A loop proline lies at the centre of this site on the target, a FeoA family protein, where phenylalanines from both chains of an antibody Fv meet it. Structures and outcomes here are computed rather than measured, with each replacement judged by how favorable the predicted interface appears.

Target sequence: MRPEVIPLAMCPEGCEGIVVEVNGGMGLIRRLAELGFTKGARVRVLHSSPPGPVLVMVKGSRIALGRGVAMRVMISLQEVI

Starting design: VH: QVQLQESGPGLVKPSETLSLTCTVSGFSVTDGFRHWVRQAPGKGLEWLGVINKSGRTLYNTPFTSRLTISVDTSKNQFSLKLSSVTAADTAVYYCARSLKFYFDHWGQGTLVTVSS VL: EIVLTQSPDFQSVTPKEKVTITCRASQSIFRFLHWYQQKPDQSPKLLIKHASELASGIPSRFSGSGSGTDFTLTINSLEAEDAATYYCQQGFQPLVTFGQGTKLEIK

Structure prediction before any mutation:
């Protein structure tokens, strides 16, 4: 089954996903990597209500991302059962 | 052959508990998410709630105090209990499975009438 | 709670006509909007998933479009068997909501 890759900002609330890449300059990539957004990292969307920020769980921490930043984090969506 | 089938009493007295069971065949009851949806005669679809495979539930706001959804993996079934029913709870009740955020399978529905 | 508002509530249609039904969401749900057909005395049947993907076995005369808050279901050449009630459903939040329904009848 082919995984769908979409921006974290567009992931449904309550879903899980795997980080595929971060689209941005080296500064953004470094900052997000420090927060745990590295290729292969598991992310769970805790809250997402546009146009507000996206609240996620990554590496055991709750992180709030502005929606613009969350549009740059690309996720391979995993179905949570 | 993947199927969901609702079963339970078609008539329930006011103030009593409506109890339904969904029997799943052709796949495990733990596959996907397990939902209950109802439809009052001549009205639209109303989502009641969901249970995941770990037993965690989410209920639609008007039903949080009256609704219990449970799963019995040994019988490949999941169930609905709606307490303190009134005539407003008269509806066709559907069980359904969701995958990838949409309902891919529905039961045929069972009419439950709340009447004295 | 995400509210879905369909339009029209009811439409009387002639076979072979193009029919358009809309669904408007109270907030962006991106492409997580799904369409169902319910014929009289039957359970709902999935038509369109993720705004525009036809479900298995659905005739190509059905199509869906839109993203964000505005979505459209189109039946390009209506057949008599398409007389039914159509519902949209959002899958962006786990608290599931449906539109109020659009009933199509054949003239």
């Amino acid at each position: 089954m082919r995984p769908e890759v979409i921006p974290l900002a567009m992931c449904p609330e309550g879903c899980e996903g795997i980080v595929v890449e971060v689209n941005g300059g080296m500064g953004l990539i470094r900052r997000l990597a420090e927060l745990g957004f590295t290729k292969g990292a598991r992310v769970r969307v805790l809250h997402s209500s546009p146009p507000g920020p996206v609240l996620v769980m990554v590496k055991g921490s709750r992180i709030a991302l502005g929606r613009g930043v969350a549009m740059r984090v690309m996720i391979s969506l995993q179905e949570v059962i | 052959q993947v199927q969901l089938q609702e079963s339970g009493p078609g008539l329930v007295k006011p103030s009593e508990t409506l109890s339904l069971t969904c029997t799943v065949s052709g796949f495990s009851v733990t596959d996907g998410f397990r939902h209950w949806v109802r439809q009052a005669p001549g009205k639209g679809l109303e989502w009641l709630g969901v249970i995941n495979k770990s037993g965690r539930t989410l209920y639609n706001t008007p039903f949080t105090s009256r609704l219990t959804i449970s799963v019995d993996t040994s019988k490949n079934q999941f169930s609905l209990k709606l307490s303190s029913v009134t005539a407003a709870d008269t509806a066709v009740y559907y069980c359904a499975r969701s995958l990838k955020f949409y309902f891919d399978h529905w039961g045929q529905g069972t009419l439950v009438t709340v009447s004295s | 709670e995400i509210v879905l508002t369909q339009s029209p509530d009811f439409q009387s249609v002639t076979p072979k006509e193009k029919v358009t039904i809309t669904c408007r969401a109270s907030q962006s749900i991106f492409r997580f909007l799904h369409w169902y057909q319910q014929k009289p005395d039957q359970s709902p049947k999935l038509l369109i998933k993720h705004a525009s993907e036809l479900a298995s076995g659905i005739p190509s005369r059905f199509s869906g479009s839109g993203s964000g808050t505005d979505f459209t279901l189109t039946i390009n050449s209506l057949e008599a068997e398409d007389a039914a009630t159509y519902y949209c459903q959002q899958g962006f939040q786990p608290l599931v909501t449906f539109g109020q329904g659009t009933k199509l009848e054949i003239k």

Binder residues are labelled heavy or light and numbered sequentially along each chain. Each mutant is built from, and compared with, the best design so far.

## Mutant 1: light 30

Light p.Phe30Ile gives a predicted loss. The CDR-L1 phenylalanine rests against target Met10 and Pro50, whereas the mutant cannot be placed reliably. A branched aliphatic side chain may cover this nonpolar patch less well than a ring.

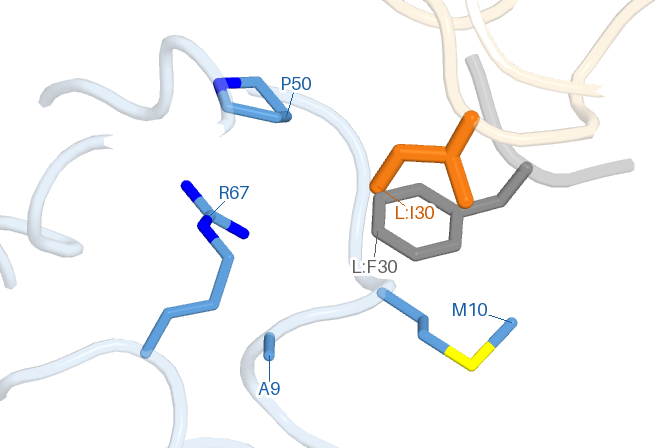
Light p.Phe30Ile, with the old side chain gray, the new one orange, and target Ala9, Met10, Pro50 and Arg67 blue. Throughout, dashed lines are the polar contacts of just the one model drawn; a bond that most other predictions lack is treated as absent in the text.

## Mutant 2: light 30 and 53

Light p.Phe30Gly with light p.Glu53Arg brings a predicted loss. Arginine removes a like charge near target Glu4, but glycine gives up the ring on target Met10 and Pro50. The pose is uncertain, although lost packing plausibly outweighs any electrostatic relief.

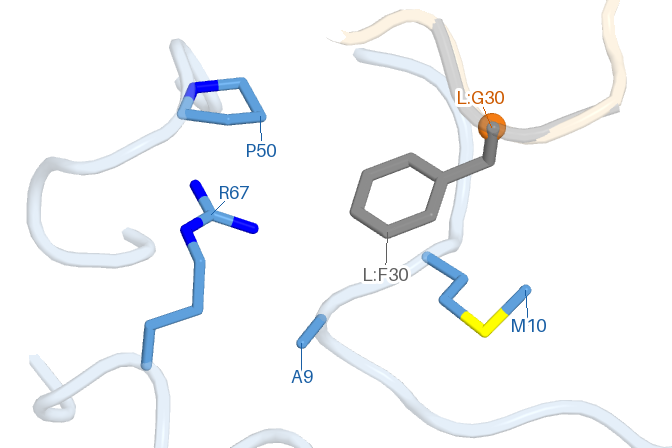
Light p.Phe30Gly, overlaid on the earlier pose, near target Met10 and Pro50.

## Mutant 3: light 27 and 28

Combining light p.Gln27Ser and light p.Ser28Phe produces a predicted loss. Originally, the glutamine hydrogen-bonds to target Ser49 and the serine touches target Pro50. Shortening one may break the bond and enlarging the other may cause crowding, but no dependable structure shows either.

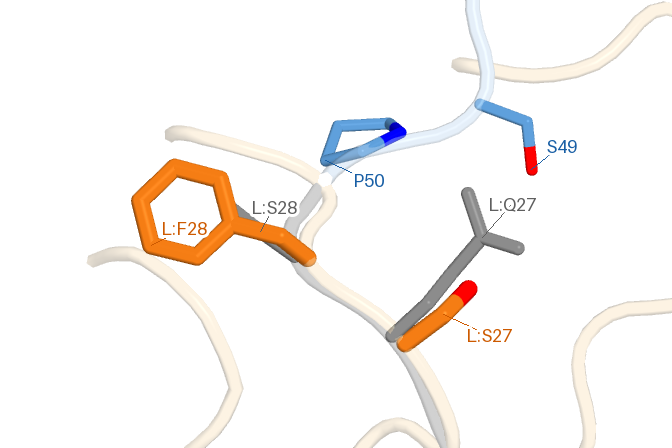
Light p.Gln27Ser and p.Ser28Phe, overlaid on the earlier pose, near target Ser49 and Pro50.

## Mutant 4: heavy 100, light 93

Heavy p.Lys100Asn and light p.Gln93Asp together yield a predicted loss. The CDR-H3 lysine only grazes target Met1, as the CDR-L3 glutamine does target Glu13, Ser48 and Ser49. Aspartate might repel that glutamate, though the mutant's placement is unresolved.

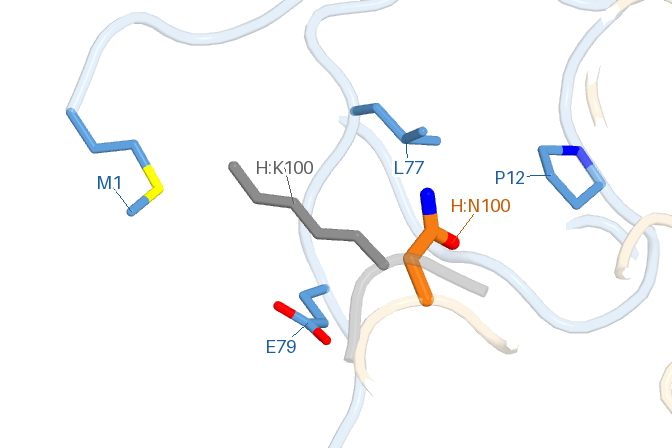
Heavy p.Lys100Asn, overlaid on the earlier pose, near target Met1 and Glu79.

## Mutant 5: light 32 and 93

For light p.Phe32Ile with light p.Gln93Lys, the result is a predicted loss. The departing ring lies on target Pro12, and aromatic faces generally pair well with proline. Its removal is a likely cause, but the new contacts are unknown and lysine may contribute.

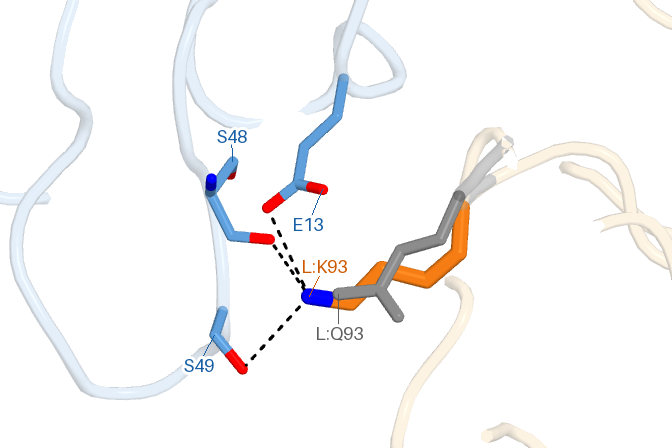
Light p.Gln93Lys beside target Glu13, Ser48 and Ser49.

## Mutant 6: heavy 98, light 92

Heavy p.Ser98Arg plus light p.Phe92Asn leads to a predicted loss. The serine has no consistent target partner, while the phenylalanine sits against target Pro12, Ser48 and Pro50 and shares a main-chain hydrogen bond with target Glu13. No trustworthy pose emerges, but a small polar amide probably cannot replace that packing.

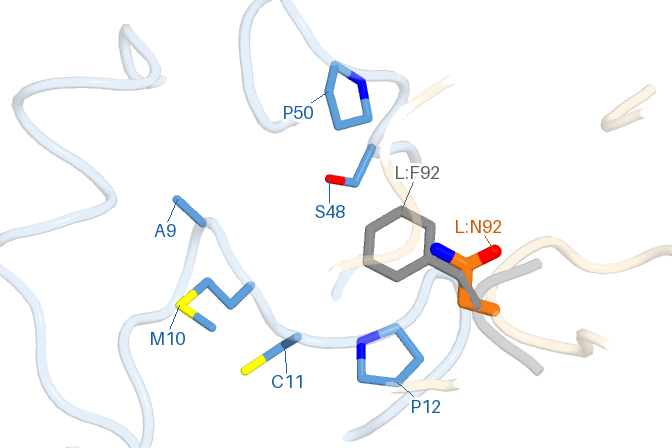
Light p.Phe92Asn, overlaid on the earlier pose, near target Pro12, Ser48 and Pro50.

## Mutant 7: heavy 33, light 32

Heavy p.Phe33Ile with light p.Phe32Trp gives a large predicted gain, and both are carried forward. Tryptophan keeps the contact with target Pro12, extends to Ile6 and Leu77, and hydrogen-bonds to the Met10 backbone. Isoleucine merely brushes target Val80 and Ile81, where phenylalanine packs closely. The broader indole, with its NH donor, is the likelier contributor, although neither replacement is tested alone.

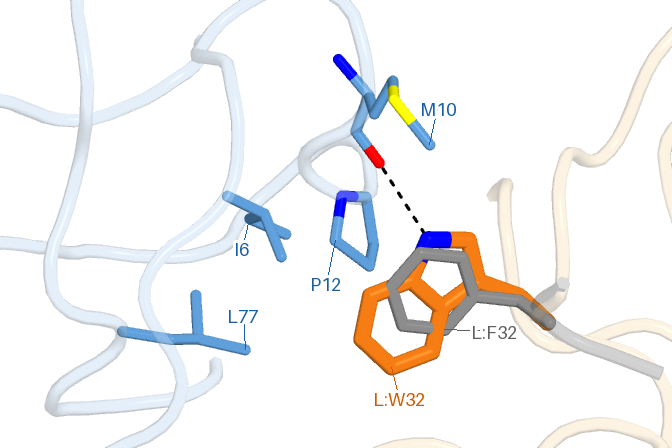
Light p.Phe32Trp among target Ile6, Met10, Pro12 and Leu77.

## Mutant 8: heavy 52, light 31

Pairing heavy p.Asn52Gln with light p.Arg31Glu causes a large predicted loss. The asparagine scarcely reaches target Ile81, while the arginine forms a salt bridge with target Glu4. Charge reversal may introduce repulsion there, but the mutant complex is too uncertain to confirm this.

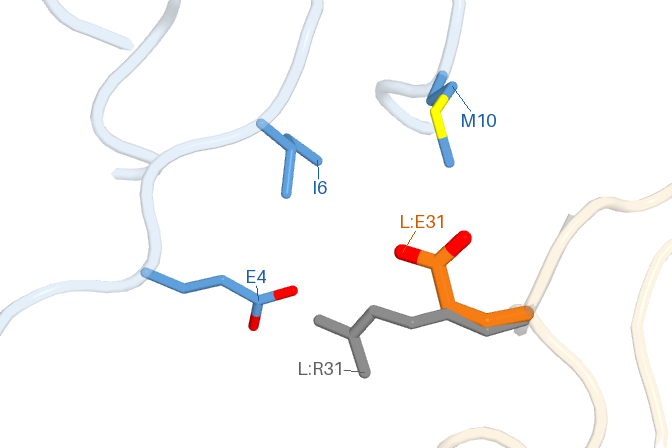
Light p.Arg31Glu, overlaid on the earlier pose, near target Glu4, Ile6 and Met10.

## Mutant 9: light 30 and 32

Light p.Phe30Met and light p.Trp32Gly amount to a large predicted loss. They remove the rings covering target Ile6, Ala9, Met10, Pro12, Pro50 and Leu77, along with the indole hydrogen bond. The Fv finds no settled position, suggesting that these aromatics help anchor it.

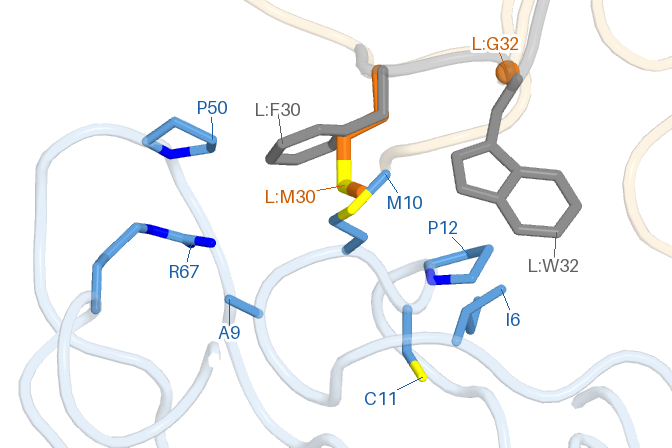
Light p.Phe30Met and p.Trp32Gly, overlaid on the earlier pose, near target Met10, Pro12 and Pro50.

## Mutant 10: heavy 100, light 93

With heavy p.Lys100Asn and light p.Gln93Thr, the predicted loss is large. In the best design so far, the lysine makes no stable contact, while the glutamine lies along target Glu13 and hydrogen-bonds to the Ser48 backbone. Threonine may be too short to do likewise. However, the pose is unreliable, and the heavy replacement, shared with mutant 4, could also be responsible.

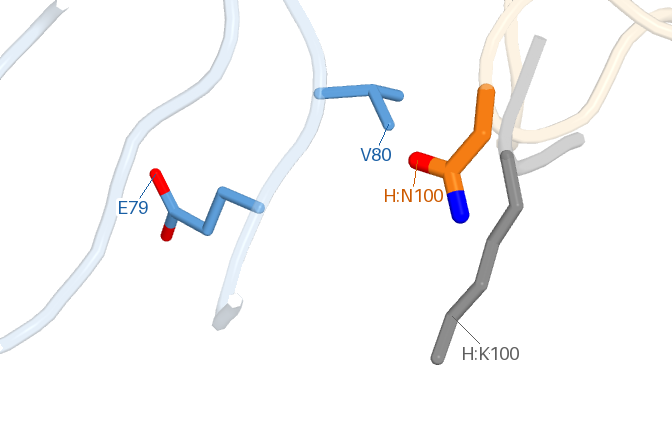
Heavy p.Lys100Asn, overlaid on the earlier pose, near target Glu79 and Val80.

## Mutant 11: light 91

Light p.Gly91Arg delivers a large predicted gain and is retained. Glycine hardly meets target Pro12, whereas arginine hydrogen-bonds to the target Glu13 backbone. Heavy Ile33 and Lys100 now pack against target Val80, and heavy Phe101 takes over target Leu77 from light Trp32. The long donor side chain seems to secure the target loop and improve the heavy chain's fit.

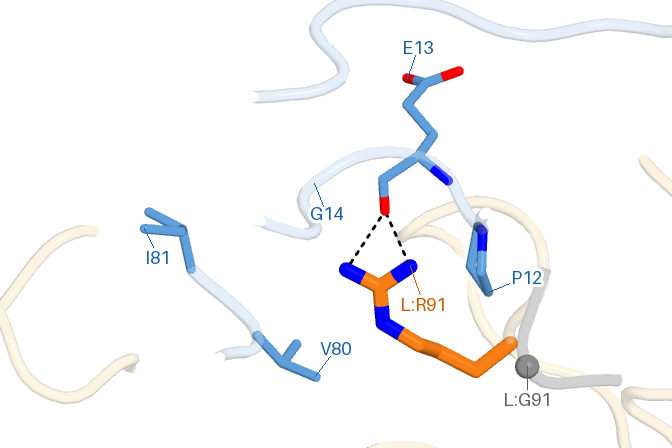
Light p.Gly91Arg beside target Pro12, Glu13 and Gly14.

## Mutant 12: light 94

Light p.Pro94Lys leaves the prediction essentially unchanged and is not kept. Lysine preserves proline's packing against target Glu13 and adds a hydrogen bond to it from the main chain, while heavy Ile33 gains target Ile81. The contacts do not explain why no benefit follows.

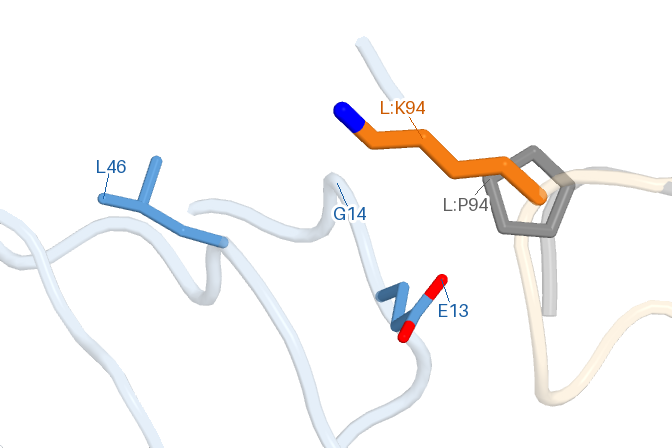
Light p.Pro94Lys beside target Glu13, Gly14 and Leu46.

## Mutant 13: light 91 and 92

Light p.Arg91Ser with light p.Phe92Met incurs a large predicted loss. Serine forfeits arginine's bond to target Glu13. Methionine keeps its own main-chain bond and touches target Ser48 and Pro50, but releases Cys11 and Pro12. The pose shifts, parting heavy Ile33 and Phe101 from target Val80 and breaking the bond from light Gln93 to target Ser48.

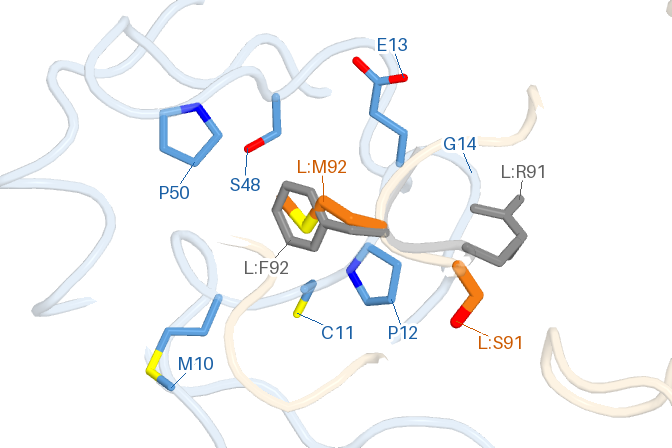
Light p.Arg91Ser and p.Phe92Met around target Pro12, Glu13 and Pro50.

## Mutant 14: light 31 and 94

Light p.Arg31Ser and light p.Pro94Leu produce a predicted gain, and both are kept. Leucine packs against target Glu13 and hydrogen-bonds to it through the backbone, which in proline lacks an NH. Serine abandons the salt bridge to target Glu4, evidently dispensable here, and light Trp32 leaves target Ile6. Since lysine at light 94 makes the same bond without benefit, the gain may reflect leucine's side chain, the serine, or both.

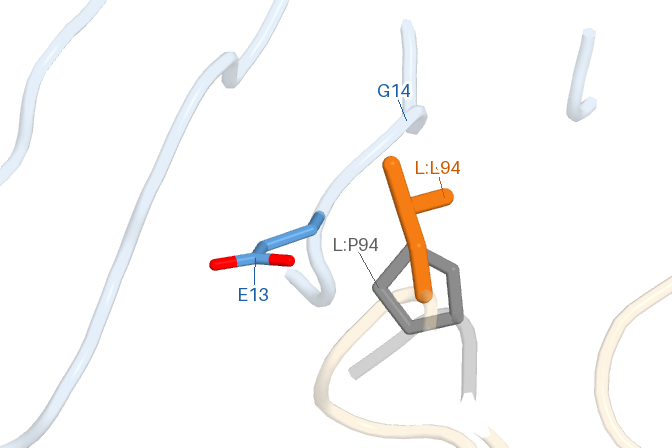
Light p.Pro94Leu beside target Glu13 and Gly14.

## Mutant 15: light 91 and 92

From light p.Arg91Gly and light p.Phe92Met comes a large predicted loss. Arginine's bond to target Glu13 disappears, and methionine holds target Cys11, Pro12 and Pro50 but not Ser48. Heavy Lys100 leaves target Val80 and light Ser28 leaves target Pro50. A new bond from light Gln93 to target Ser49 apparently cannot compensate.

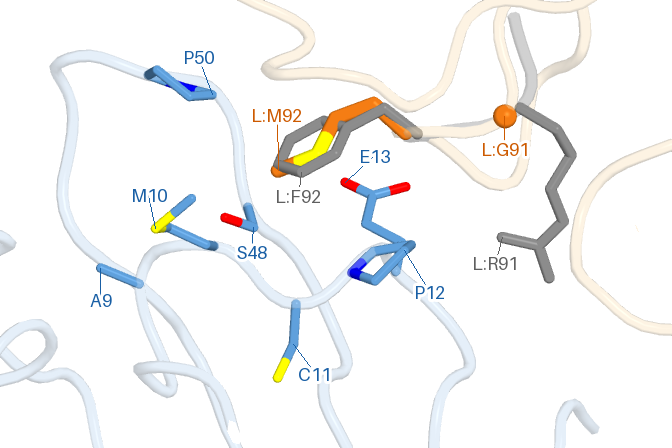
Light p.Arg91Gly and p.Phe92Met around target Pro12, Glu13 and Ser48.

## Mutant 16: light 92

Light p.Phe92Lys alone gives a large predicted loss. The main-chain bond to target Glu13 survives, but lysine touches target Ser49 instead of Cys11, Pro12, Ser48 and Pro50. Heavy Lys100, light Ser28 and light Phe30 also shed packing. The ring's fit among the prolines therefore appears to matter beyond the backbone bond.

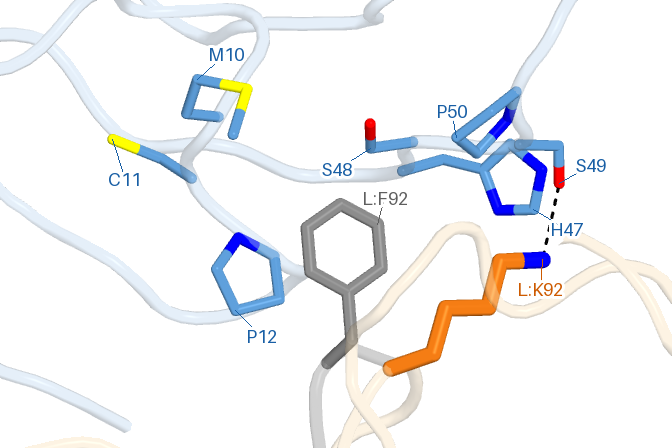
Light p.Phe92Lys among target Pro12, Ser48, Ser49 and Pro50.

## The resulting interface

Mutant 14 ranks highest overall, a large predicted gain over the start with a confidently modelled interface. It carries heavy p.Phe33Ile and light p.Arg31Ser, p.Phe32Trp, p.Gly91Arg and p.Pro94Leu.

Final design: VH: QVQLQESGPGLVKPSETLSLTCTVSGFSVTDGIRHWVRQAPGKGLEWLGVINKSGRTLYNTPFTSRLTISVDTSKNQFSLKLSSVTAADTAVYYCARSLKFYFDHWGQGTLVTVSS VL: EIVLTQSPDFQSVTPKEKVTITCRASQSIFSWLHWYQQKPDQSPKLLIKHASELASGIPSRFSGSGSGTDFTLTINSLEAEDAATYYCQQRFQLLVTFGQGTKLEIK

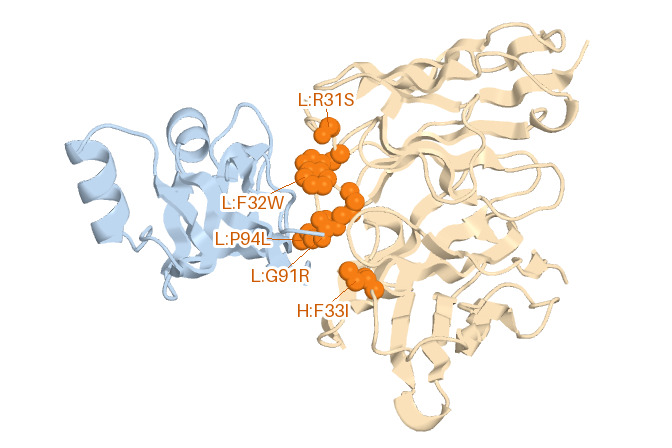
The final complex, with the target pale blue, the binder pale orange and side chains differing from the start as orange spheres.

The predictions favor aromatic rings around target Pro12 and Pro50: phenylalanine at light 30 and 92 and tryptophan at light 32, supported by heavy Phe101, which is never varied. They also favor side chains able to hydrogen-bond to the target backbone, most clearly light Arg91 to target Glu13, alongside light Trp32 to target Met10 and light Gln93 to target Ser48. Light Leu94 and Ser31 are favored as a pair. At the margins, light Gln27 bonds to target Ser49, heavy Lys100 rests on target Val80 and heavy Lys53 pairs with target Glu79. The changes to avoid are non-aromatic replacements of the light-chain rings, a short side chain at light 91 and, less certainly, acidic residues facing target Glu4 or Glu13.